# Side-chain preferences of a nanobody designed against a Mesonia META domain-containing protein

The target is a META domain-containing protein from Mesonia, possibly a single domain of it: MKNIGLVLIVMVFSVFGCKSPKEAVAELQSGKYDIVSINGEEIDDKAQVDINFNTEASRVTGSAGCNKYTASYTVENGMLEVKQAAVTKMSCMFMSIETQFLKAMSQVKSYKYKEDMILLLDENKNVILKGKK

The starting binder is a nanobody (VHH) of 120 residues: QVQLQESGGGLVQPGGSLRLSCAASGSTISDYSVGWYRQDPGKGRELVALINSDGDTDYAGSVKGRFTISRDNAKNTVYLEMSSLKPEDTAVYYCNAAGFDPGGEFLDFWGQGTQVTVSS

Computed backbone of the complex, before any changes:
Amino acid sequence: MKNIGLVLIVMVFSVFGCKSPKEAVAELQSGKYDIVSINGEEIDDKAQVDINFNTEASRVTGSAGCNKYTASYTVENGMLEVKQAAVTKMSCMFMSIETQFLKAMSQVKSYKYKEDMILLLDENKNVILKGKK
Amino acid sequence: QVQLQESGGGLVQPGGSLRLSCAASGSTISDYSVGWYRQDPGKGRELVALINSDGDTDYAGSVKGRFTISRDNAKNTVYLEMSSLKPEDTAVYYCNAAGFDPGGEFLDFWGQGTQVTVSS
Repeated sequence: MKNIGLVLIVMVFSVFGCKSPKEAVAELQSGKYDIVSINGEEIDDKAQVDINFNTEASRVTGSAGCNKYTASYTVENGMLEVKQAAVTKMSCMFMSIETQFLKAMSQVKSYKYKEDMILLLDENKNVILKGKK
Repeated sequence: QVQLQESGGGLVQPGGSLRLSCAASGSTISDYSVGWYRQDPGKGRELVALINSDGDTDYAGSVKGRFTISRDNAKNTVYLEMSSLKPEDTAVYYCNAAGFDPGGEFLDFWGQGTQVTVSS
């Protein structure tokens, strides 16, 4: 009977002593994703919106619909902030998609991976961009 | 094409200050987004400070309030003023100018880097 009490005390100390570390966030990886939705709406794939991450230079590049863009980003503990983009100055039929895409990029605060997709989230954890490899 | 030359790195004590310069030649960089990046061994280059062609600035959270980026278009030069330096600011600092040519191709120019060492 005394050994059961000792085992319970050890298990309690083991629970306290085995506090889980902060949940690790997947490291951002270089790669290209084709954007398939913006703010929950599927986009016309003829717009050719994409994000190419370059983690060696903390850069994103790609096509926003009508224009090419480049932006620097910062990433810390799964928090992702995309800085103001430099964008070419062309017009085409996809300007509405492009405007929505660039606005969504400026609102990104975090990311997560799901299968072959990247999900970009705003500060409220809403998925605002989905990119597929 | 644009060539970038960094200068102003060196050894400094914690709490000290340095001014980095990024002098451009070959073409003007006033229409480019110019940034300072730093690189720790075994990692990619991380953004430190950015100044866009319209003059807007942005900073990494770890340096905000201590570092200031500025642009002197007459000298075709961008500066990084670093104050309240900490040992964790020790890195190679790179200047970058990025933009697009008239045909829409991405142009990306890097300097050779300058070492900043903050040691107690």

Residues are numbered sequentially along each chain, not by an antibody scheme. All structures and effects on binding described here come from computation, and none has been measured.

The site consists of target strands that carry S58, R59, K68, Y69, T70, S72 and T74, together with loops at T55 to A57 and K83 to T88. The starting nanobody meets it with both its framework and its complementarity-determining regions (CDRs). In the framework, Y37 hydrogen-bonds to target R59 and S72, the backbone of R45 bonds to target E56 and S58, and L47 lies against target S72, T74 and K83. In CDR2, N52 hydrogen-bonds to target Q84, and D58 forms a salt bridge with target K83. In CDR3, F100 covers target K68, Y69, T70, A86 and T88, while N96 and D108 engage target R59.

## CDR3 and the basic residues of the target strands

The first variant, E105D in CDR3, is predicted to bind better than the starting design. Binder E105 forms a salt bridge with target K68, whereas the aspartate, which has the same charge but is one methylene shorter, only grazes that lysine in this model. The contacts therefore do not explain the gain. D105 is carried forward.

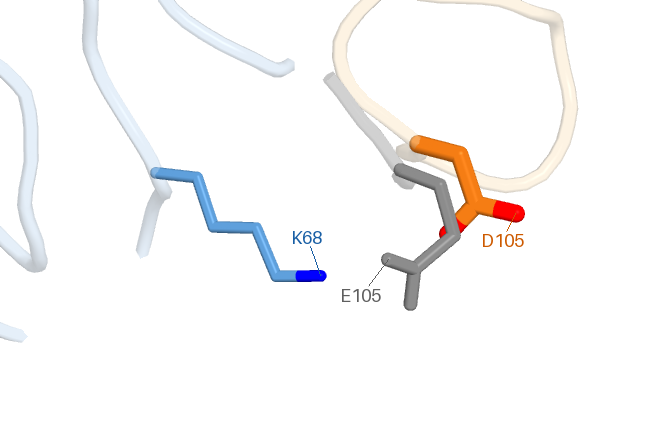
Binder edit E105D is shown beside target K68, with the old side chain in gray, the new one in orange and the target in blue. Here and below, any dashes link polar atoms that lie close in one sampled model; the discussion ignores those that don't recur across predictions.

N96R, also in CDR3, is expected to reduce affinity sharply relative to the best design so far. Binder N96 hydrogen-bonds to target R59, and with arginine in its place the nanobody cannot be positioned reliably on the target. A plausible reason is that a long, positively charged side chain both crowds and repels R59, where a small neutral amide can accept a hydrogen bond. N96 is retained.

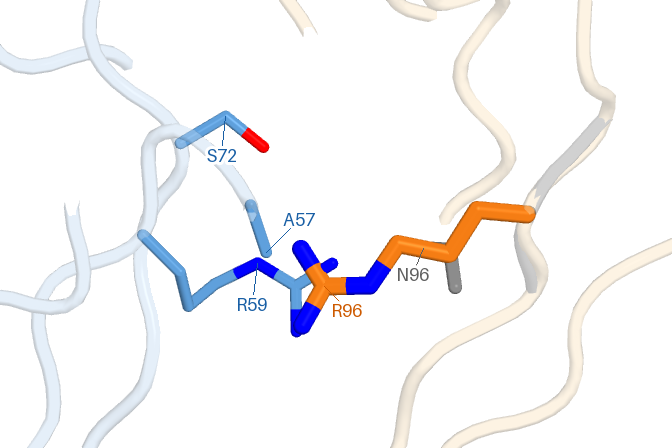
Binder edit N96R is overlaid on the earlier design's pose, with target A57, R59 and S72.

The pair D56Q/A98D, in CDR2 and CDR3, is predicted to bind far worse. Beforehand, binder D56 makes only marginal contact with target Q84, as does binder A98 with target R59. The variant yields no trustworthy arrangement of the complex, so its new contacts are unknown. An aspartate near an arginine might seem favorable, but burying a carboxylate without well-placed partners is costly. That may apply at position 98, although the loss of charge at position 56 could also be responsible. Neither edit is kept.

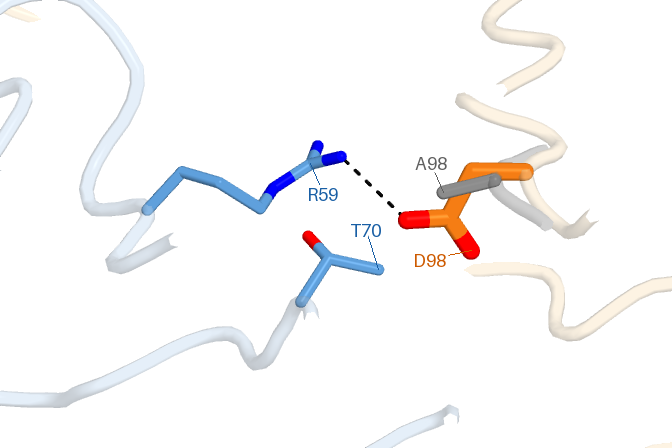
Binder edit A98D is shown with target R59 and T70.

## CDR1 and CDR3 around target T70 and A86

For S33W/F106L, the prediction is a large gain in affinity. In CDR1, binder S33 scarcely reaches target A86, whereas tryptophan lies along Q84, A85 and A86 of the target loop. In CDR3, leucine at position 106 rests on target T70, as phenylalanine does before the edit. New packing also appears between binder Y37 and target R59, binder F100 and target V87, and binder W110 and target A57. The broad indole ring plausibly covers loop surface that serine leaves exposed, but this variant alone cannot divide the credit. Both edits join the best design so far.

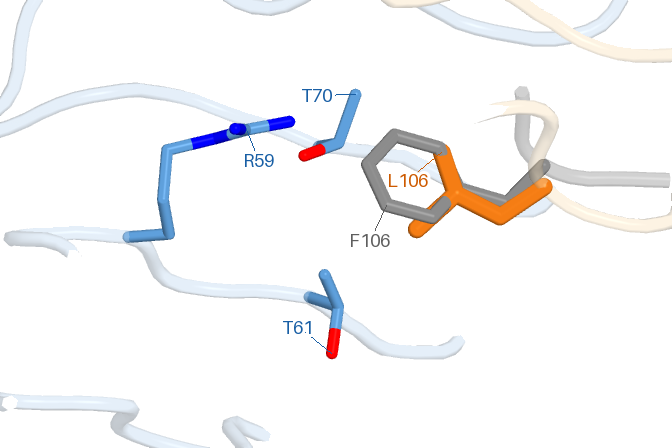
Binder edit F106L is shown with target R59, T61 and T70.

V34M/A98V is expected to enhance affinity further. Binder position 34, in CDR1, has no persistent contact with the target as either valine or methionine. At position 98, an alanine that just brushes target R59 gives way to a valine seated against target T70. Binder L50 gains packing against target S72 and K83, and binder Y37 exchanges its packing against target R59 for a hydrogen bond. Valine may fill a small space beside the threonine, though an indirect contribution from M34 cannot be excluded. Both edits are carried forward.

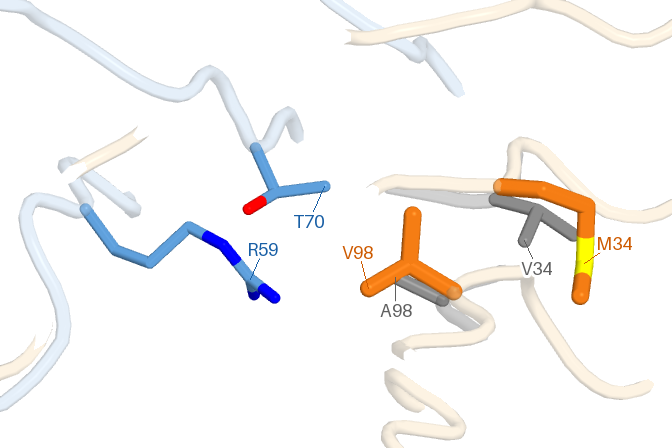
Binder edits A98V and V34M are shown with target R59 and T70.

With F100W/L106W, the nanobody is predicted to bind much worse. In the best design so far, binder F100 spans target K68, Y69, T70, A86, V87 and T88, bridging a strand and the neighboring loop. W100 keeps only target T88, while W106 extends beyond the leucine's contact with target T70 to occupy the rest of that patch. The surface is thus still covered, but by a different residue. The two bulky rings may compete for room that suits a phenylalanine and a leucine. F100 and L106 stay.

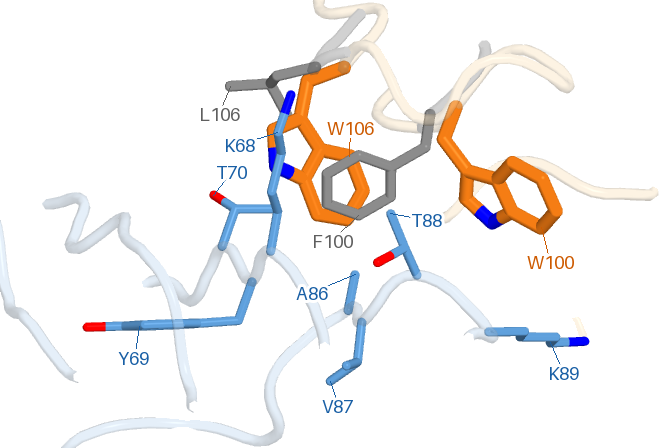
Binder edits F100W and L106W are shown with target K68 to T70 and A86 to K89.

## CDR1 and the target loop at Q84 to A86

W33M leaves predicted affinity about the same. Methionine preserves the packing against target Q84 and A86 but not against A85. Nearby, binder N52, D56 and D58 make new contacts with target Q84, while D58 loses its salt bridge with target K83. A long, flexible nonpolar side chain apparently can stand in for the aromatic ring, perhaps helped by these adjustments in CDR2. The best design so far keeps W33.

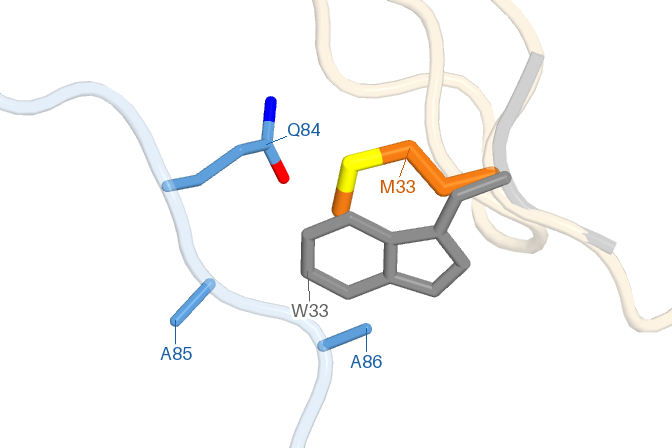
Binder edit W33M is shown with target Q84, A85 and A86.

W33S/D105E, which restores two starting residues, is expected to reduce affinity greatly. Serine gives up the tryptophan's packing along target Q84 to A86 and retains only a glancing contact with A86. Binder D105 forms a salt bridge with target K68 in the model of the best design so far, and E105 does the same. The contacts point to position 33 as the likelier cause, although the edits are not separated here. Neither is adopted.

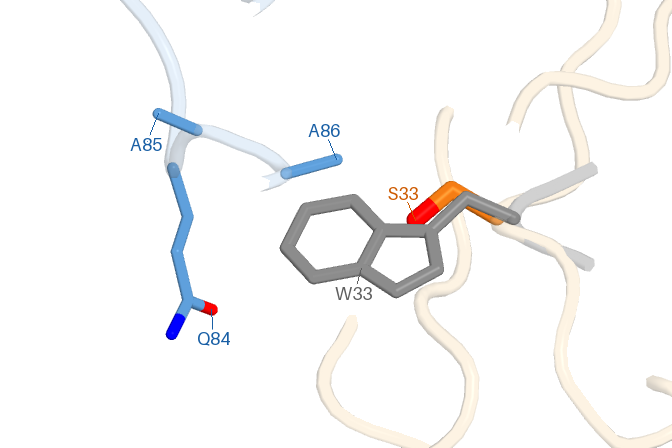
Binder edit W33S, from the W33S/D105E variant, is shown with target Q84, A85 and A86.

W33S on its own is also predicted to bind far worse. The serine makes no lasting contact with the target, and the packing against target Q84, A85 and A86 disappears. Because nothing else is edited, this variant shows that the modelled binding depends heavily on binder position 33, even with L106 present. Serine is probably too small to cover the loop, and W33 remains.

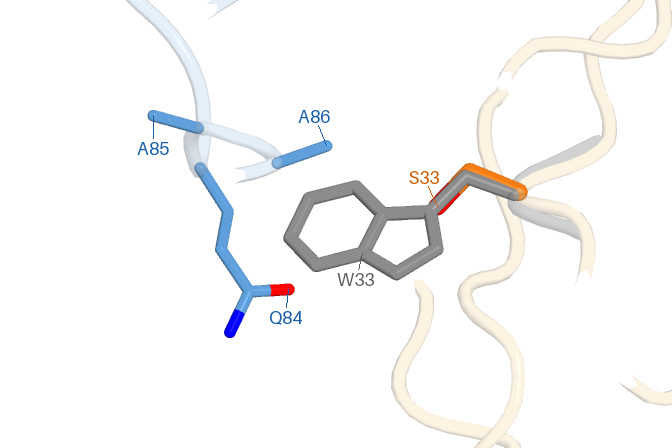
The single binder edit W33S is shown with target Q84, A85 and A86.

## The CDRs along target S72 and K83 to M90

L50S, in CDR2, brings a large predicted loss of affinity. Binder L50 sits against target S72 and K83, whereas the serine variant has no dependable binding geometry from which to read contacts. Although lysine ends in a charge, its hydrocarbon stem makes a good partner for leucine. A small polar residue would probably leave a gap in this patch, which binder L47 also contacts. L50 is kept.

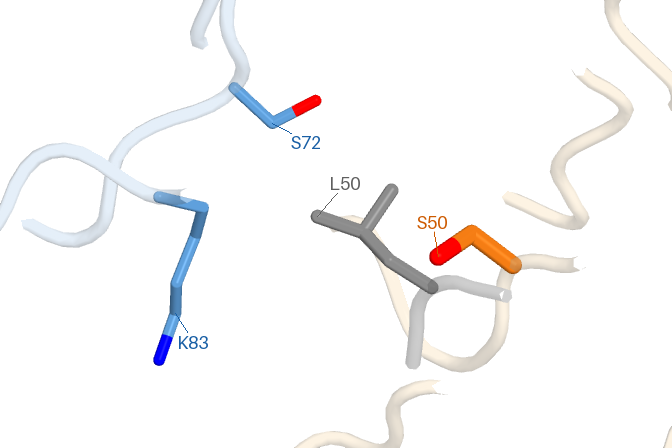
Binder edit L50S is shown with target S72 and K83.

The variant D58E/G104D is predicted to bind about as well as the best design so far. Binder E58 still lies against target K83, but it replaces the aspartate's salt bridge with a hydrogen bond to the backbone of target Q84. In CDR3, G104 only skims target K68 and T88, whereas D104 bonds to K68 through its own backbone and rests against T88. The edits may each be neutral or may offset one another, and neither is carried forward.

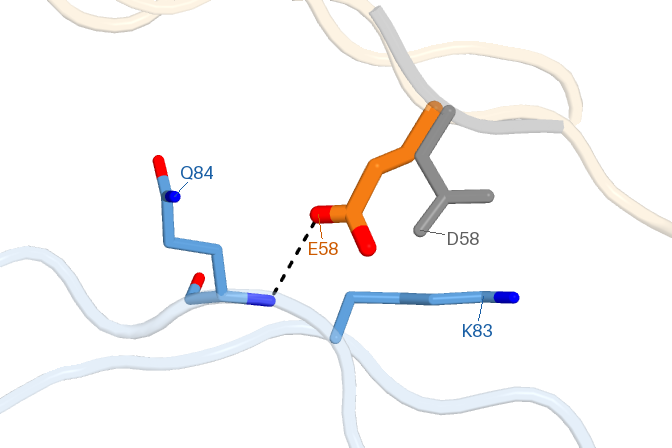
Binder edit D58E is shown with target K83 and Q84.

W33Q is expected to reduce affinity substantially. Glutamine forms a hydrogen bond to the backbone of target Q84 but loses the tryptophan's packing across target Q84 to A86. Methionine is similar in length and is tolerated here, so reach alone seems insufficient. This alanine-containing stretch appears to favor nonpolar cover over a polar bond that must compete with water. W33 stays in place.

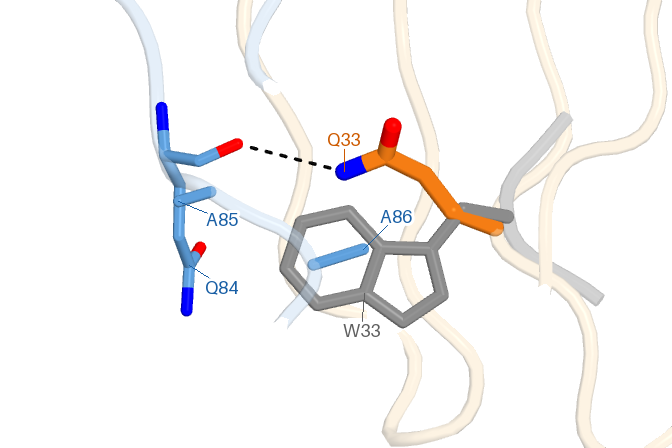
Binder edit W33Q is shown with target Q84, A85 and A86.

L50I/G104E has little effect on predicted binding. Binder I50 keeps the leucine's contact with target K83 but not with S72. Binder E104 lies against target T88 and M90, where glycine has only faint contact with target K68 and T88. Set beside L50S, the result suggests that position 50 accepts another aliphatic residue of similar size, although E104 could be masking a cost. The best design so far is unchanged.

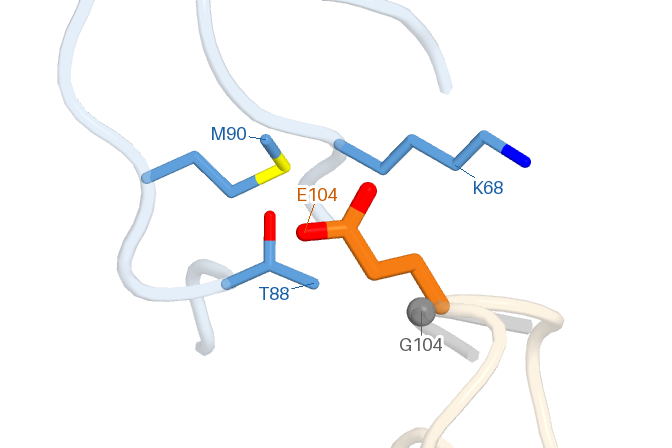
Binder edit G104E is shown with target K68, T88 and M90.

D58L/Y59G, in CDR2, is predicted to bind worse. Leucine cannot reproduce the salt bridge from binder D58 to target K83, and it makes only slight contact with target K83 and Q84. The backbone hydrogen bond from binder Y59 to target K83 is also lost, as is the packing of binder L50 against target S72. Glycine has the same backbone groups as tyrosine, so its flexibility may be loosening this segment. The share of each edit is unresolved, and both are discarded.

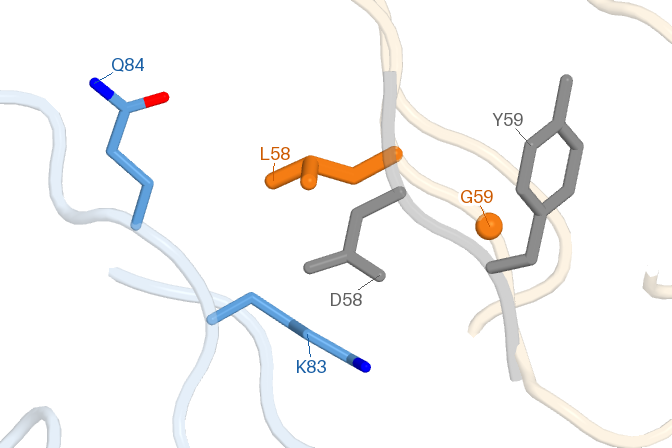
Binder edits D58L and Y59G are shown with target K83 and Q84.

For W33A/M34V, a steep drop in affinity is expected. Alanine loses the tryptophan's hold on target Q84 to A86, and binder position 34 again has no stable target contact. Binder L50 loses its packing against target S72 and binder Y59 its bond to target K83, while the backbone of binder G104 gains a bond to target K68. Alanine is probably too short, like serine, even though it is nonpolar, but M34V may contribute as well. Neither edit is kept.

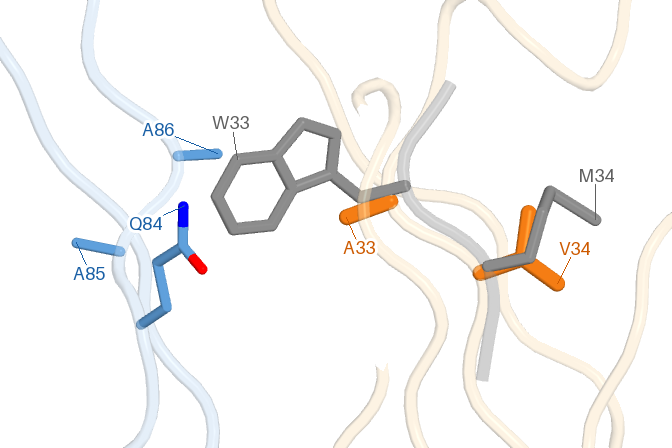
Binder edits W33A and M34V are shown with target Q84, A85 and A86.

## The whole interface

The best design overall carries S33W/V34M/A98V/E105D/F106L. It is predicted to bind far better than the starting nanobody, and its interface is modelled with confidence.

Its sequence is: QVQLQESGGGLVQPGGSLRLSCAASGSTISDYWMGWYRQDPGKGRELVALINSDGDTDYAGSVKGRFTISRDNAKNTVYLEMSSLKPEDTAVYYCNAVGFDPGGDLLDFWGQGTQVTVSS

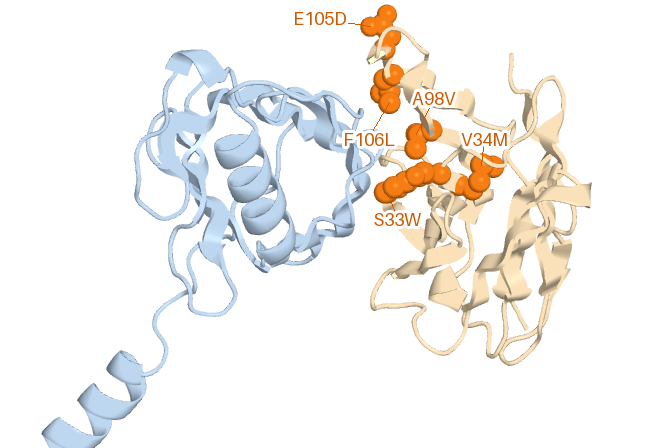
The final complex is shown with the target in pale blue, the binder in pale orange and the side chains that differ from the start as orange spheres.

The predictions favor a binder that covers the target strands and the K83 to T88 loop with suitably sized nonpolar side chains. The evidence is clearest at binder position 33, where tryptophan or methionine suits target Q84 to A86. Binder position 50 favors leucine, or possibly isoleucine, against target K83. Binder F100 spans strand and loop, with V98 and L106 beside it on target T70, although the benefits of those two residues and of M34 are not individually established.

Around this packing, the favored design gives the target's basic residues polar or acidic partners: binder Y37, N96 and D108 for target R59, binder D58 and the Y59 backbone for target K83, and aspartate in preference to glutamate at binder position 105 for target K68. Acidic residues at binder position 104 and glutamate at 58 appear tolerated in the pairs tried, without net gain. In the binder, the predictions argue against small or polar residues at 33, serine at 50 and arginine at 96, and against the combinations D56Q/A98D, F100W/L106W and D58L/Y59G.